Side-chain swaps in a nanobody designed against a Bacteroidota restriction enzyme domain protein

The nanobody covers a helical face and a neighbouring strand of its target, a type I restriction enzyme R protein N-terminal domain-containing protein from Bacteroidota. Nothing here is measured in a laboratory: the structures are computed, and each effect is judged from the predicted interface.

Target sequence: MFSPTPLNLPPFKARISKKNNAIYIFDELRKKELVLTPEEWVRQHWINYLSMIKNYPKALMNIEGGLRLNSLQRRSDLLIYNSKGHKIVLAEFKAPHVKITQKVFEQIANYNSVHRIPYLLVSNGINHYYCKVDFDRESYEFIEEIPAYEEIG

Starting nanobody: QVQLQESGGGLVQAGGSLRLTCALSERISDDDSLGWFRQPPGKEREFVASLSGSGDDTHYTDSVKGRFTISRDNAENTLYLQMNSLKTEDTAVYYCAALLFNFGRYSYFRRYWGQGTQVTVSS

The predicted pose of the binder on its target:
């Protein structure tokens, strides 16, 4: 039986199922079951927190898969848009045992030099980091929480 | 604030070599990152190579792996890019870059760029 790592995030009632010796979690964004991995556990907690606590509309959230810096680690990124179609939050999620190091922020900064997303969220479900971007200086200021959608949408 | 000054660019025939040099105005910490980016004609700036401030961790984009080597000289506060077996596709403006982390009353990290140096690879 899968026994997920407790996270530093509010719990939510995840839709969990078991089939073919694998545990699945229902992803409300893509309307399908995904294999439950430690990273997916973190991502689904954040989707719930952002939508239920910070009021980000689920319809404006987009999960992207792929490499961030060419042959670097493949992973799914979460992008959040405002109603005008601008990208406002870029989120990167890691499994809880993965330490968040300066390397992650370098990868994000390289991606963001082209995409110019004003807020960044990096989390392994235990430690959470938030940045507000000053594009003129290419400066990423650490802030204490992700703003609610009403503040930045 | 750190300033970055590139040199060593120029015109070279395919198959040739160049070494780019980047002088940094300040020492960086082990937690910072140094790197090279390039902007080919008519394209977006793209990652080439990076080196951690400690010197222990390097990374290269696939198209340059095995041909380019990033290195530094901490005593001279200098970053290098040795470019061998150059191809016409390597023609670009090359930028030295630093990503510096500041942890204090206000924590932030910031990207700094040099002015760029032109590398042109002729066939």
């Amino acid at each position: 039986m899968f026994s997920p790592t407790p996270l530093n995030l509010p719990p939510f009632k995840a839709r969990i199922s078991k089939k073919n010796n694998a545990i699945y979690i229902f992803d409300e964004l893509r309307k399908k079951e995904l294999v439950l991995t430690p990273e997916e556990w973190v991502r689904q907690h954040w989707i719930n927190y952002l939508s239920m606590i910070k009021n980000y509309p689920k319809a404006l959230m987009n999960i992207e898969g792929g490499l961030r810096l060419n042959s670097l680690q493949r992973r799914s990124d979460l992008l959040i848009y405002n109603s005008k179609g601008h990208k406002i939050v870029l989120a990167e999620f890691k499994a809880p045992h993965v330490k968040i190091t300066q390397k992650v922020f370098e990868q994000i900064a390289n991606y963001n030099s082209v995409h110019r997303i004003p807020y960044l969220l990096v989390s392994n479900g235990i430690n959470h980091y938030y940045c507000k971007v000053d594009f003129d200086r290419e400066s990423y200021e650490f802030i204490e929480e992700i703003p609610a959608y009403e503040e930045i949408g | 604030q750190v300033q970055l000054q590139e040199s060593g660019g120029g015109l070279v025939q395919a198959g040739g070599s160049l070494r780019l040099t980047c002088a940094l105005s300040e020492r960086i910490s082990d937690d910072d990152s140094l790197g090279w980016f390039r902007q080919p004609p008519g394209k977006e700036r793209e990652f080439v190579a990076s080196l951690s401030g400690s010197g222990d961790d390097t990374h290269y984009t696939d198209s340059v792996k095995g041909r380019f080597t990033i290195s530094r000289d901490n005593a001279e506060n200098t970053l290098y890019l040795q470019m061998n077996s150059l191809k016409t596709e390597d023609t670009a403006v090359y930028y030295c870059a630093a990503l510096l982390f500041n942890f204090g009353r206000y924590s932030y990290f910031r990207r700094y760029w040099g002015q760029g140096t032109q590398v042109t690879v002729s066939s």

Numbering runs sequentially along each chain and follows no antibody scheme. The target's helix presents Gln102, Lys103, Phe105, Glu106 and Asn110, and its strand runs from Glu138 to Phe142. The binder's CDR3 loop pairs with that strand through backbone hydrogen bonds and also reaches the helix, as do CDR1, CDR2 and the framework. All swaps are in the binder. Each candidate is made from the running best, initially the starting nanobody, and its swaps carry forward only if it takes that place.

(1) Y108D and F109H replace the binder's Tyr108, which rests on target Glu141, and Phe109, which sits among target Phe105, Cys131, Tyr140 and Phe142. The candidate scores far below the starting nanobody. No reliable binding arrangement emerges, perhaps because polar histidine suits that hydrophobic patch poorly and aspartate brings a negative charge toward Glu141.

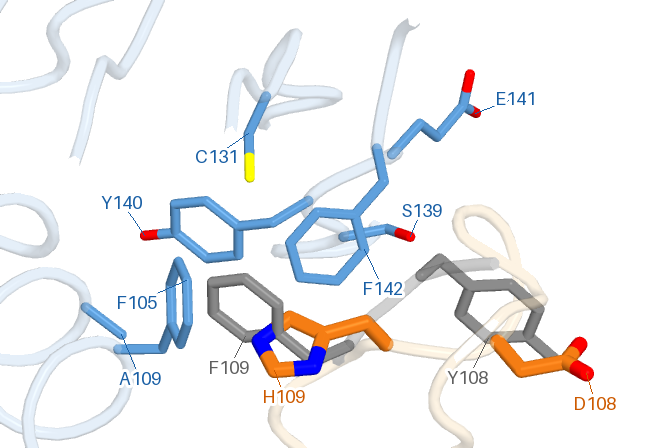
Y108D and F109H are laid onto the earlier pose, with old side chains gray, new ones orange and target residues, including Phe105, Tyr140, Glu141 and Phe142, blue. Only one of the repeated predictions is pictured each time, with dashes for its possible hydrogen bonds; the description keeps to bonds found in a majority of the models.

(2) Y108H and F109H put histidine at the same positions, in place of the tyrosine on target Glu141 and the phenylalanine in the target's aromatic patch. Predicted binding is much weaker, and the binder cannot be placed with confidence. Since no aspartate is involved, loss of one or both original rings is the likelier common cause.

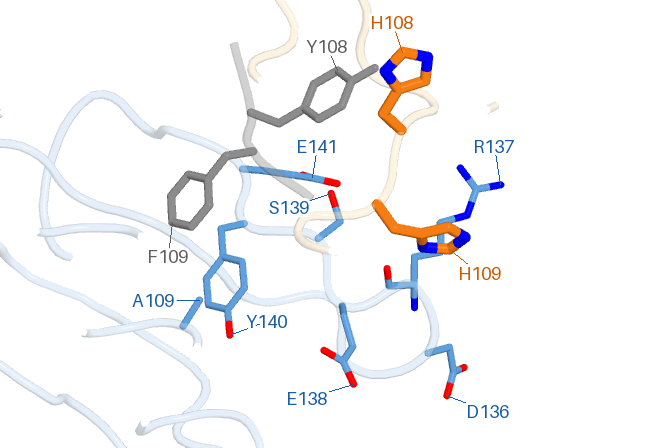
Y108H and F109H are laid onto the earlier pose near target Ala109, Tyr140 and Glu141.

(3) F101W, F103Y and S107K alter CDR3, where Phe101 lies against target Gln102 and Phe105, Phe103 grazes Gln102, and Ser107 contacts target Phe142 and bonds to its backbone. The modelled interface improves, and this candidate becomes the running best. Trp101 keeps the old contacts and extends to Phe142, Tyr103 hydrogen-bonds to Gln102, and Lys107 preserves the backbone pairing. Binder Ser33 loses its bond to target Glu106, and binder Phe109 leaves target Cys131. The larger ring and added hydroxyl plausibly outweigh these losses, although no swap is tested alone.

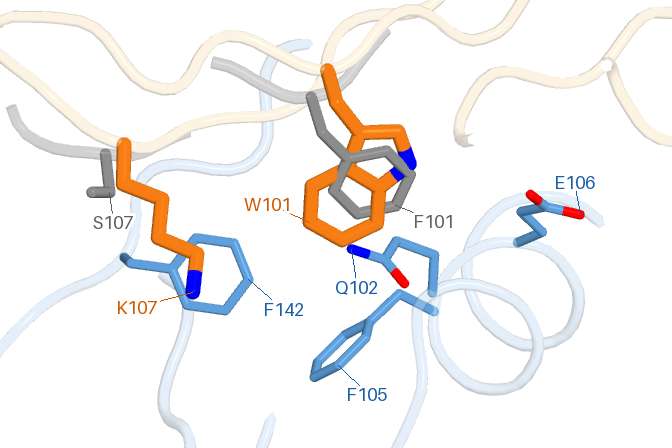
F101W and S107K are shown with target Gln102, Phe105, Glu106 and Phe142.

(4) S29N changes a CDR1 serine with no lasting target contact, and K107P replaces the lysine paired with target Phe142. Predicted affinity is about the same, so the running best stands. Asn29 finds no steady partner, while Pro107 retains both the packing and the backbone bond. Proline has no amide hydrogen, which suggests that this position pairs through its carbonyl oxygen.

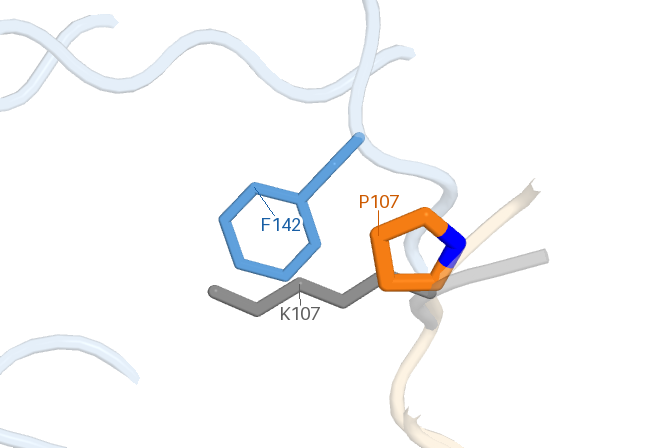
K107P is shown beside target Phe142.

(5) S29N and K107P return with L100V, which shortens a CDR3 leucine that makes no persistent contact with the target. The candidate scores about level with the running best and is not kept. Asn29 and Val100 remain unengaged, and Pro107 holds target Phe142 as before. Binder Arg110 gains a hydrogen bond to the backbone of target Arg137, without evident benefit.

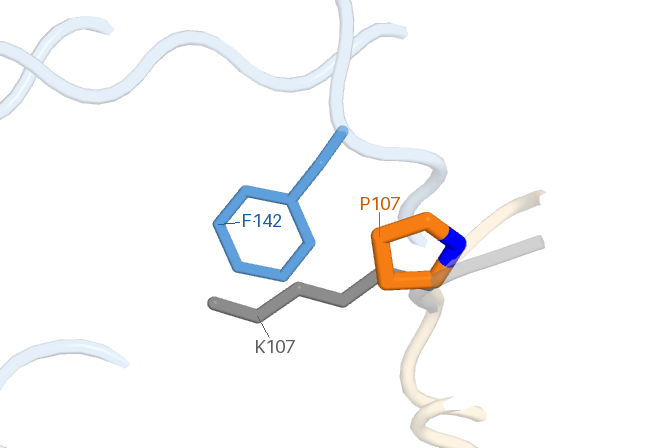
Target Phe142 is drawn next to the K107P swap.

(6) Y103F removes the hydroxyl from the tyrosine bonded to target Gln102, F109L replaces the ring in the aromatic patch, and R110K changes an arginine lying against target Arg137 and Ser139. Predicted affinity decreases sharply. Phe103 only brushes Gln102, and Leu109 keeps target Phe105 and Tyr140 but loses Phe142. Lys110 bonds to the Arg137 backbone, and binder His59 and Trp101 also gain hydrogen bonds. These additions apparently cannot offset the lost aromatic packing and Gln102 bond.

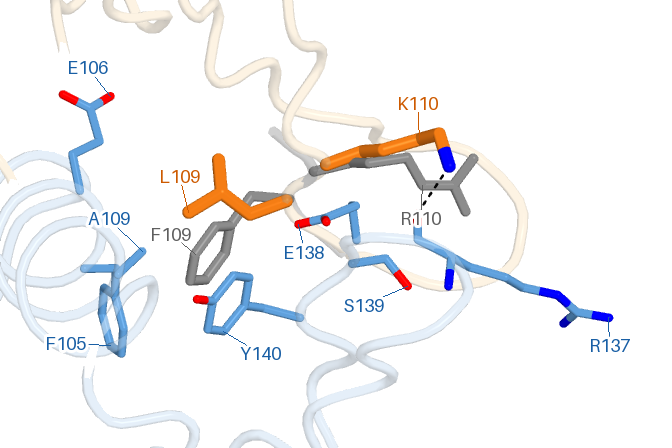
F109L and R110K are shown with target Phe105, Arg137, Ser139 and Tyr140.

(7) L100V and Y106N put smaller side chains at CDR3 positions that have no steady hold on the target. Predicted binding is stronger, and both swaps enter the running best. Neither new residue engages the target, and binder Trp113 loses its packing against target Glu138, so the contacts do not explain the gain. L100V makes little difference in candidate 5, which points tentatively to Y106N or the pair, possibly acting through loop shape.

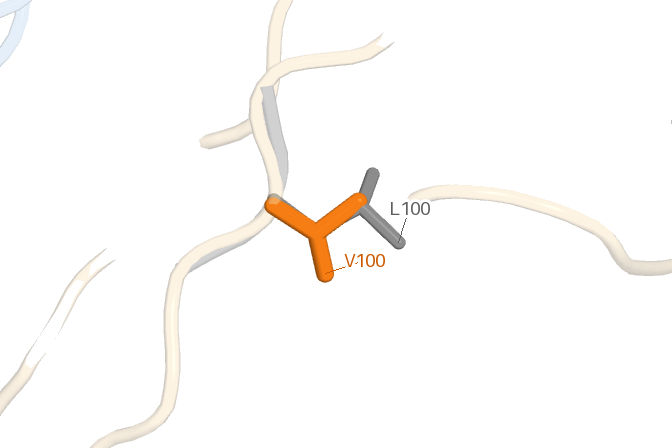
L100V is shown with no target residue near enough to draw.

(8) H59Y replaces a CDR2 histidine that touches target Leu72 and bonds to Lys103, K107R changes the lysine on target Phe142, and F109I replaces the ring now contacting target Phe105, Ala109, Tyr140 and Phe142. The modelled interface deteriorates. Tyr59 bonds to target Lys103 and Gln107 but leaves Leu72, and Arg107 keeps the lysine's contacts. Ile109 retains its backbone bond to Tyr140 yet no longer packs against that residue or Ala109. A branched side chain may fill this patch less well than a flat ring.

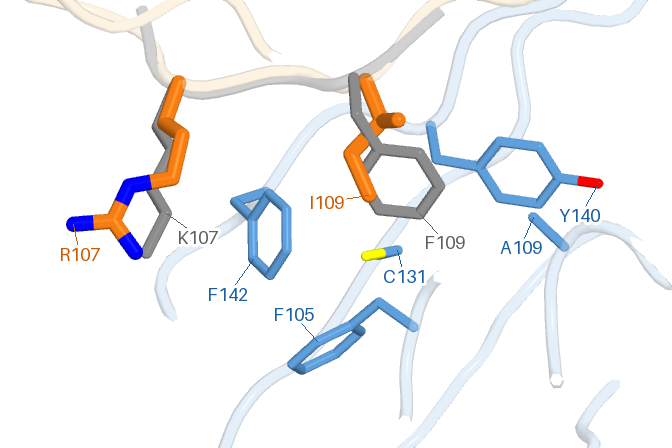
F109I and K107R are shown with target Phe105, Ala109, Tyr140 and Phe142.

(9) L99N and K107Y replace the CDR3 leucine against target Glu106 and the lysine against target Phe142. This candidate scores below the running best. Asn99 only skims target Glu106 and Asn110, while Tyr107 keeps Phe142 and adds a bond to target Gln102. Elsewhere in the binder, Ser33 regains its bond to Glu106, and Trp101 trades packing on target Phe105 for Glu106. That loss of aromatic contact may contribute to the decline.

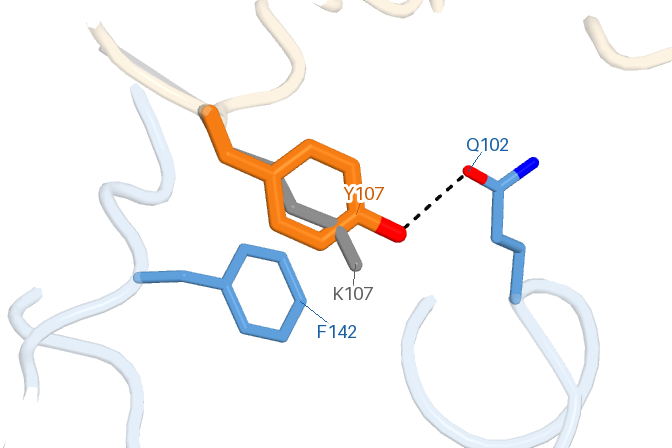
K107Y is shown with target Gln102 and Phe142.

(10) L99K and F109D introduce charges in place of the leucine on target Glu106 and the phenylalanine in the aromatic patch. Predicted binding is far weaker, with no dependable model of the complex. Although lysine could in principle pair with Glu106, burying a carboxylate among the target's rings is probably costly.

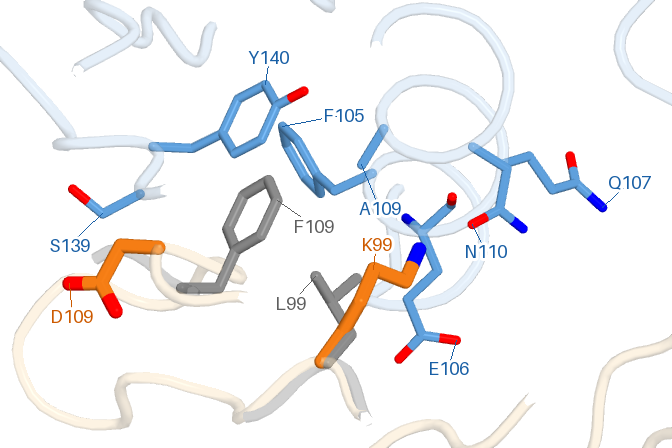
L99K and F109D are laid onto the earlier pose near target Phe105, Glu106, Ala109 and Tyr140.

(11) Y103R replaces the tyrosine bonded to target Gln102, and K107A trims the lysine on target Phe142. Predicted affinity decreases. Arg103 still bonds to Gln102, and Ala107 keeps the packing and backbone bond, though binder Ser33 stops packing against target Glu106. Such small contact changes leave the result largely unexplained.

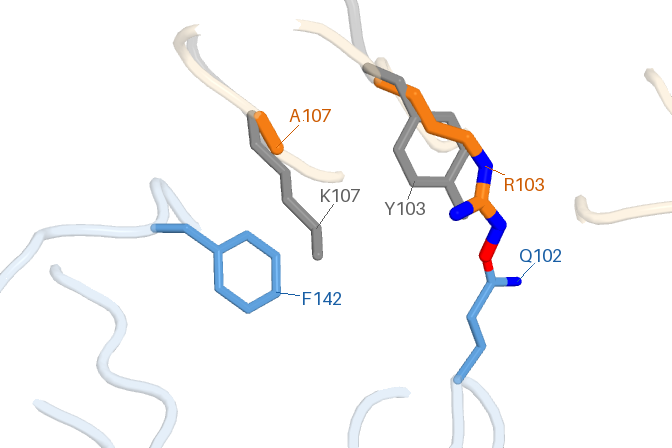
Y103R and K107A are shown with target Gln102 and Phe142.

(12) L99A and Y103S shrink the side chains that meet target Glu106 and Gln102, respectively. Relative to the running best, the modelled interface deteriorates. Ala99 still touches Glu106, but Ser103 loses steady contact, and binder Phe109 comes away from target Phe142. New bonds from the binder's Asp31 backbone to Gln102 and from Ser33 to Glu106 do not compensate. Serine is probably too short to put its hydroxyl where tyrosine does.

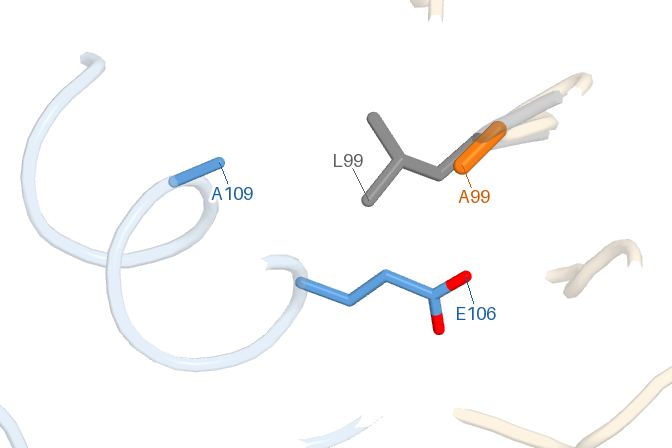
L99A is shown with target Glu106 and Ala109.

(13) L99D and K107P change the leucine beside target Glu106 and the lysine paired with target Phe142. Predicted affinity increases, making this the running best. Pro107 keeps the strand pairing, and Asp99 lies against Glu106 despite their like charges. The binder's Asp31 backbone bonds to target Gln102, Ser33 bonds to Glu106, and Trp101 packs against Glu106, while Arg111 loses a bond to the backbone of target Ala109. The same gains appear in candidate 12, so they do not explain the result alone. Earlier candidates with K107P are neutral, hinting that Asp99 or the combination matters.

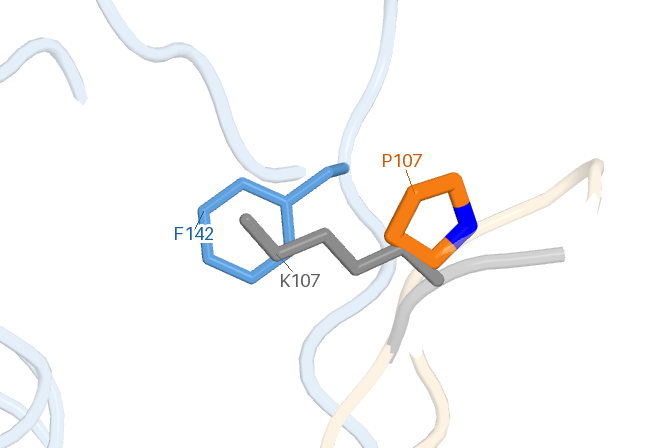
K107P is drawn against target Phe142.

(14) S33F replaces the CDR1 serine bonded to target Glu106, and F109I replaces the ring on target Phe105, Ala109 and Tyr140. The candidate scores far below the running best. The binder is modelled in a different position, with Phe33 along target Ser3 to Pro6 and Ile109 against target Pro4 and Trp41. Added bulk beside Glu106, together with the missing ring, may disfavor the original site.

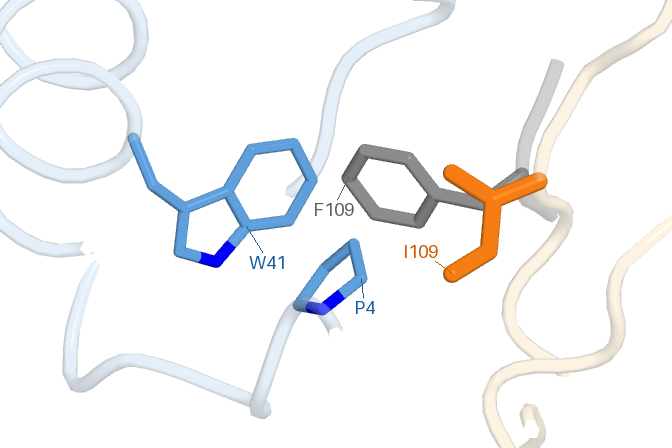
F109I is shown with target Pro4 and Trp41, with the old binder laid onto this candidate's pose.

(15) S33A removes the hydroxyl from the serine bonded to target Glu106, and D57L replaces a CDR2 aspartate that initially forms a salt bridge with target Lys103 but now only grazes it. The modelled interface deteriorates severely, leaving the binder's placement uncertain. Since CDR3 is unchanged, the result suggests that at least one of these polar groups matters opposite the charged helix.

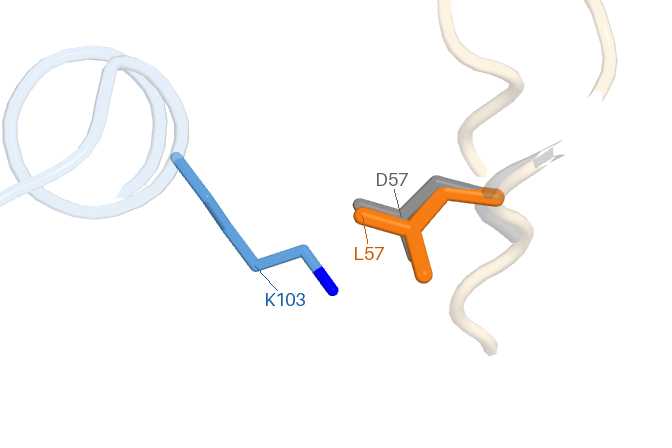
D57L is laid onto the earlier pose beside target Lys103.

(16) Y103F takes a hydroxyl from the ring bonded to target Gln102, while F109Y adds one to the ring against target Phe105, Ala109 and Tyr140. Predicted binding is much weaker, and no trustworthy pose is found. Phe103 cannot make a side-chain hydrogen bond, and the hydrophobic patch may offer neither room nor a partner for the Tyr109 hydroxyl.

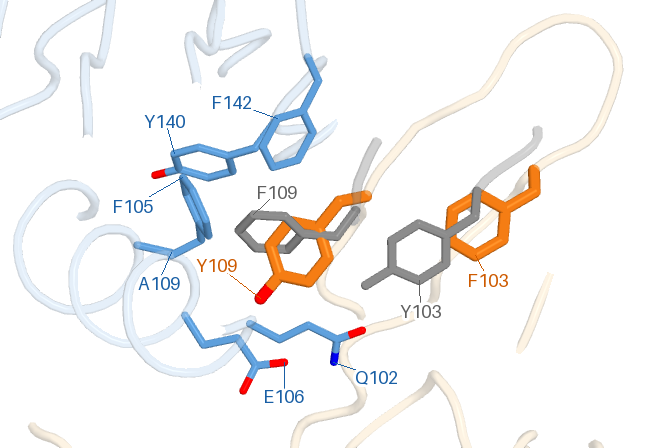
Y103F and F109Y are laid onto the earlier pose near target Gln102, Phe105, Ala109 and Tyr140.

(17) D99E lengthens the acid beside target Glu106, and R110I replaces the arginine resting on target Ser139 and the like-charged Arg137. Predicted affinity decreases steeply. The complex is too uncertain for contacts to be assigned. Glutamate may press its charge closer to Glu106, and isoleucine may suit the target's polar strand surface poorly, even though it removes a charge repulsion.

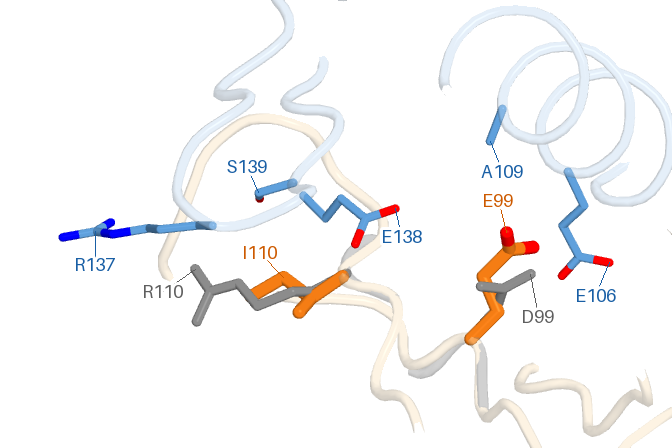
D99E and R110I are laid onto the earlier pose near target Glu106, Arg137 and Ser139.

(18) Y108N replaces the tyrosine on target Glu141, and R111V replaces an arginine that bonds to target Asn110 and the backbones of Glu106 and Glu138. This candidate scores far below the running best and yields no convincing placement. Valine cannot reproduce the long polar reach that links the target's strand and helix, and asparagine offers less packing surface than tyrosine. Either loss could be responsible.

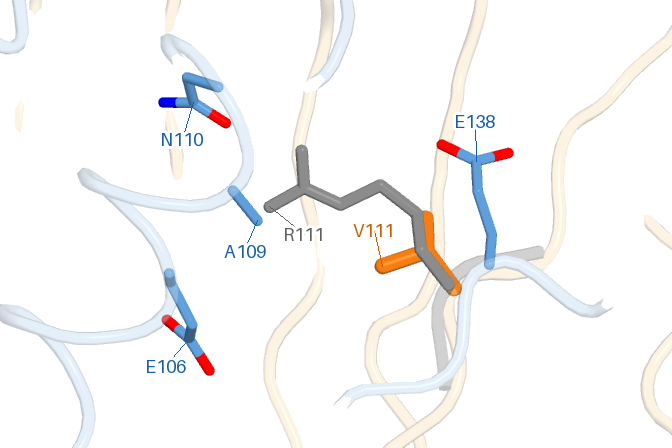
R111V is laid onto the earlier pose near target Glu106, Asn110 and Glu138.

Candidate 13 is the best design overall. It carries L99D, L100V, F101W, F103Y, Y106N and S107P, scores far above the starting nanobody, and has a confidently predicted interface.

Final sequence: QVQLQESGGGLVQAGGSLRLTCALSERISDDDSLGWFRQPPGKEREFVASLSGSGDDTHYTDSVKGRFTISRDNAENTLYLQMNSLKTEDTAVYYCAADVWNYGRNPYFRRYWGQGTQVTVSS

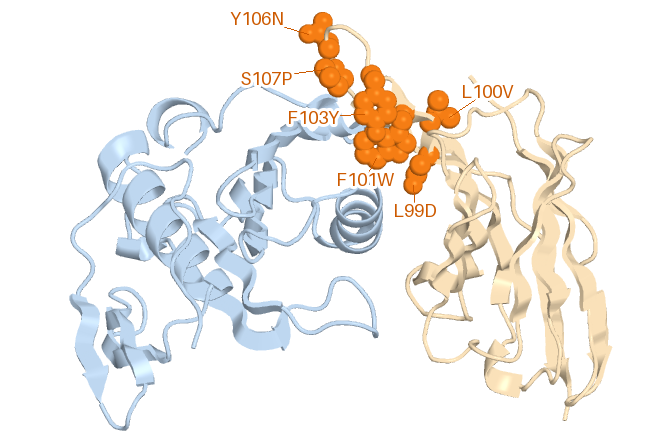
The whole final complex is shown with the target pale blue, the binder pale orange and side chains that differ from the start as orange spheres.

The predictions favor a binder whose CDR3 pairs with the target's strand, with binder positions 107, 109 and 111 bonding to the backbones of target Phe142, Tyr140 and Glu138. Position 107 keeps its bond with varied side chains, including proline. Position 109 appears to need phenylalanine: every candidate with histidine, leucine, isoleucine, aspartate or tyrosine there scores lower, although each also carries other swaps. With the same caveat, binder Tyr108, Arg110 and Arg111 are best retained.

Against the helix, the favored binder has a large aromatic residue at 101 spanning target Phe105 and Phe142, a tyrosine at 103 reaching target Gln102, and small polar residues at 33 and 57 facing target Glu106 and Lys103. Aspartate is accepted at binder position 99, so a nearby like charge is not by itself a reason to reject a residue. The predictions argue against putting polar groups into the aromatic patch, replacing these polar contacts with hydrophobic side chains, or giving up aromatic packing for extra hydrogen bonds.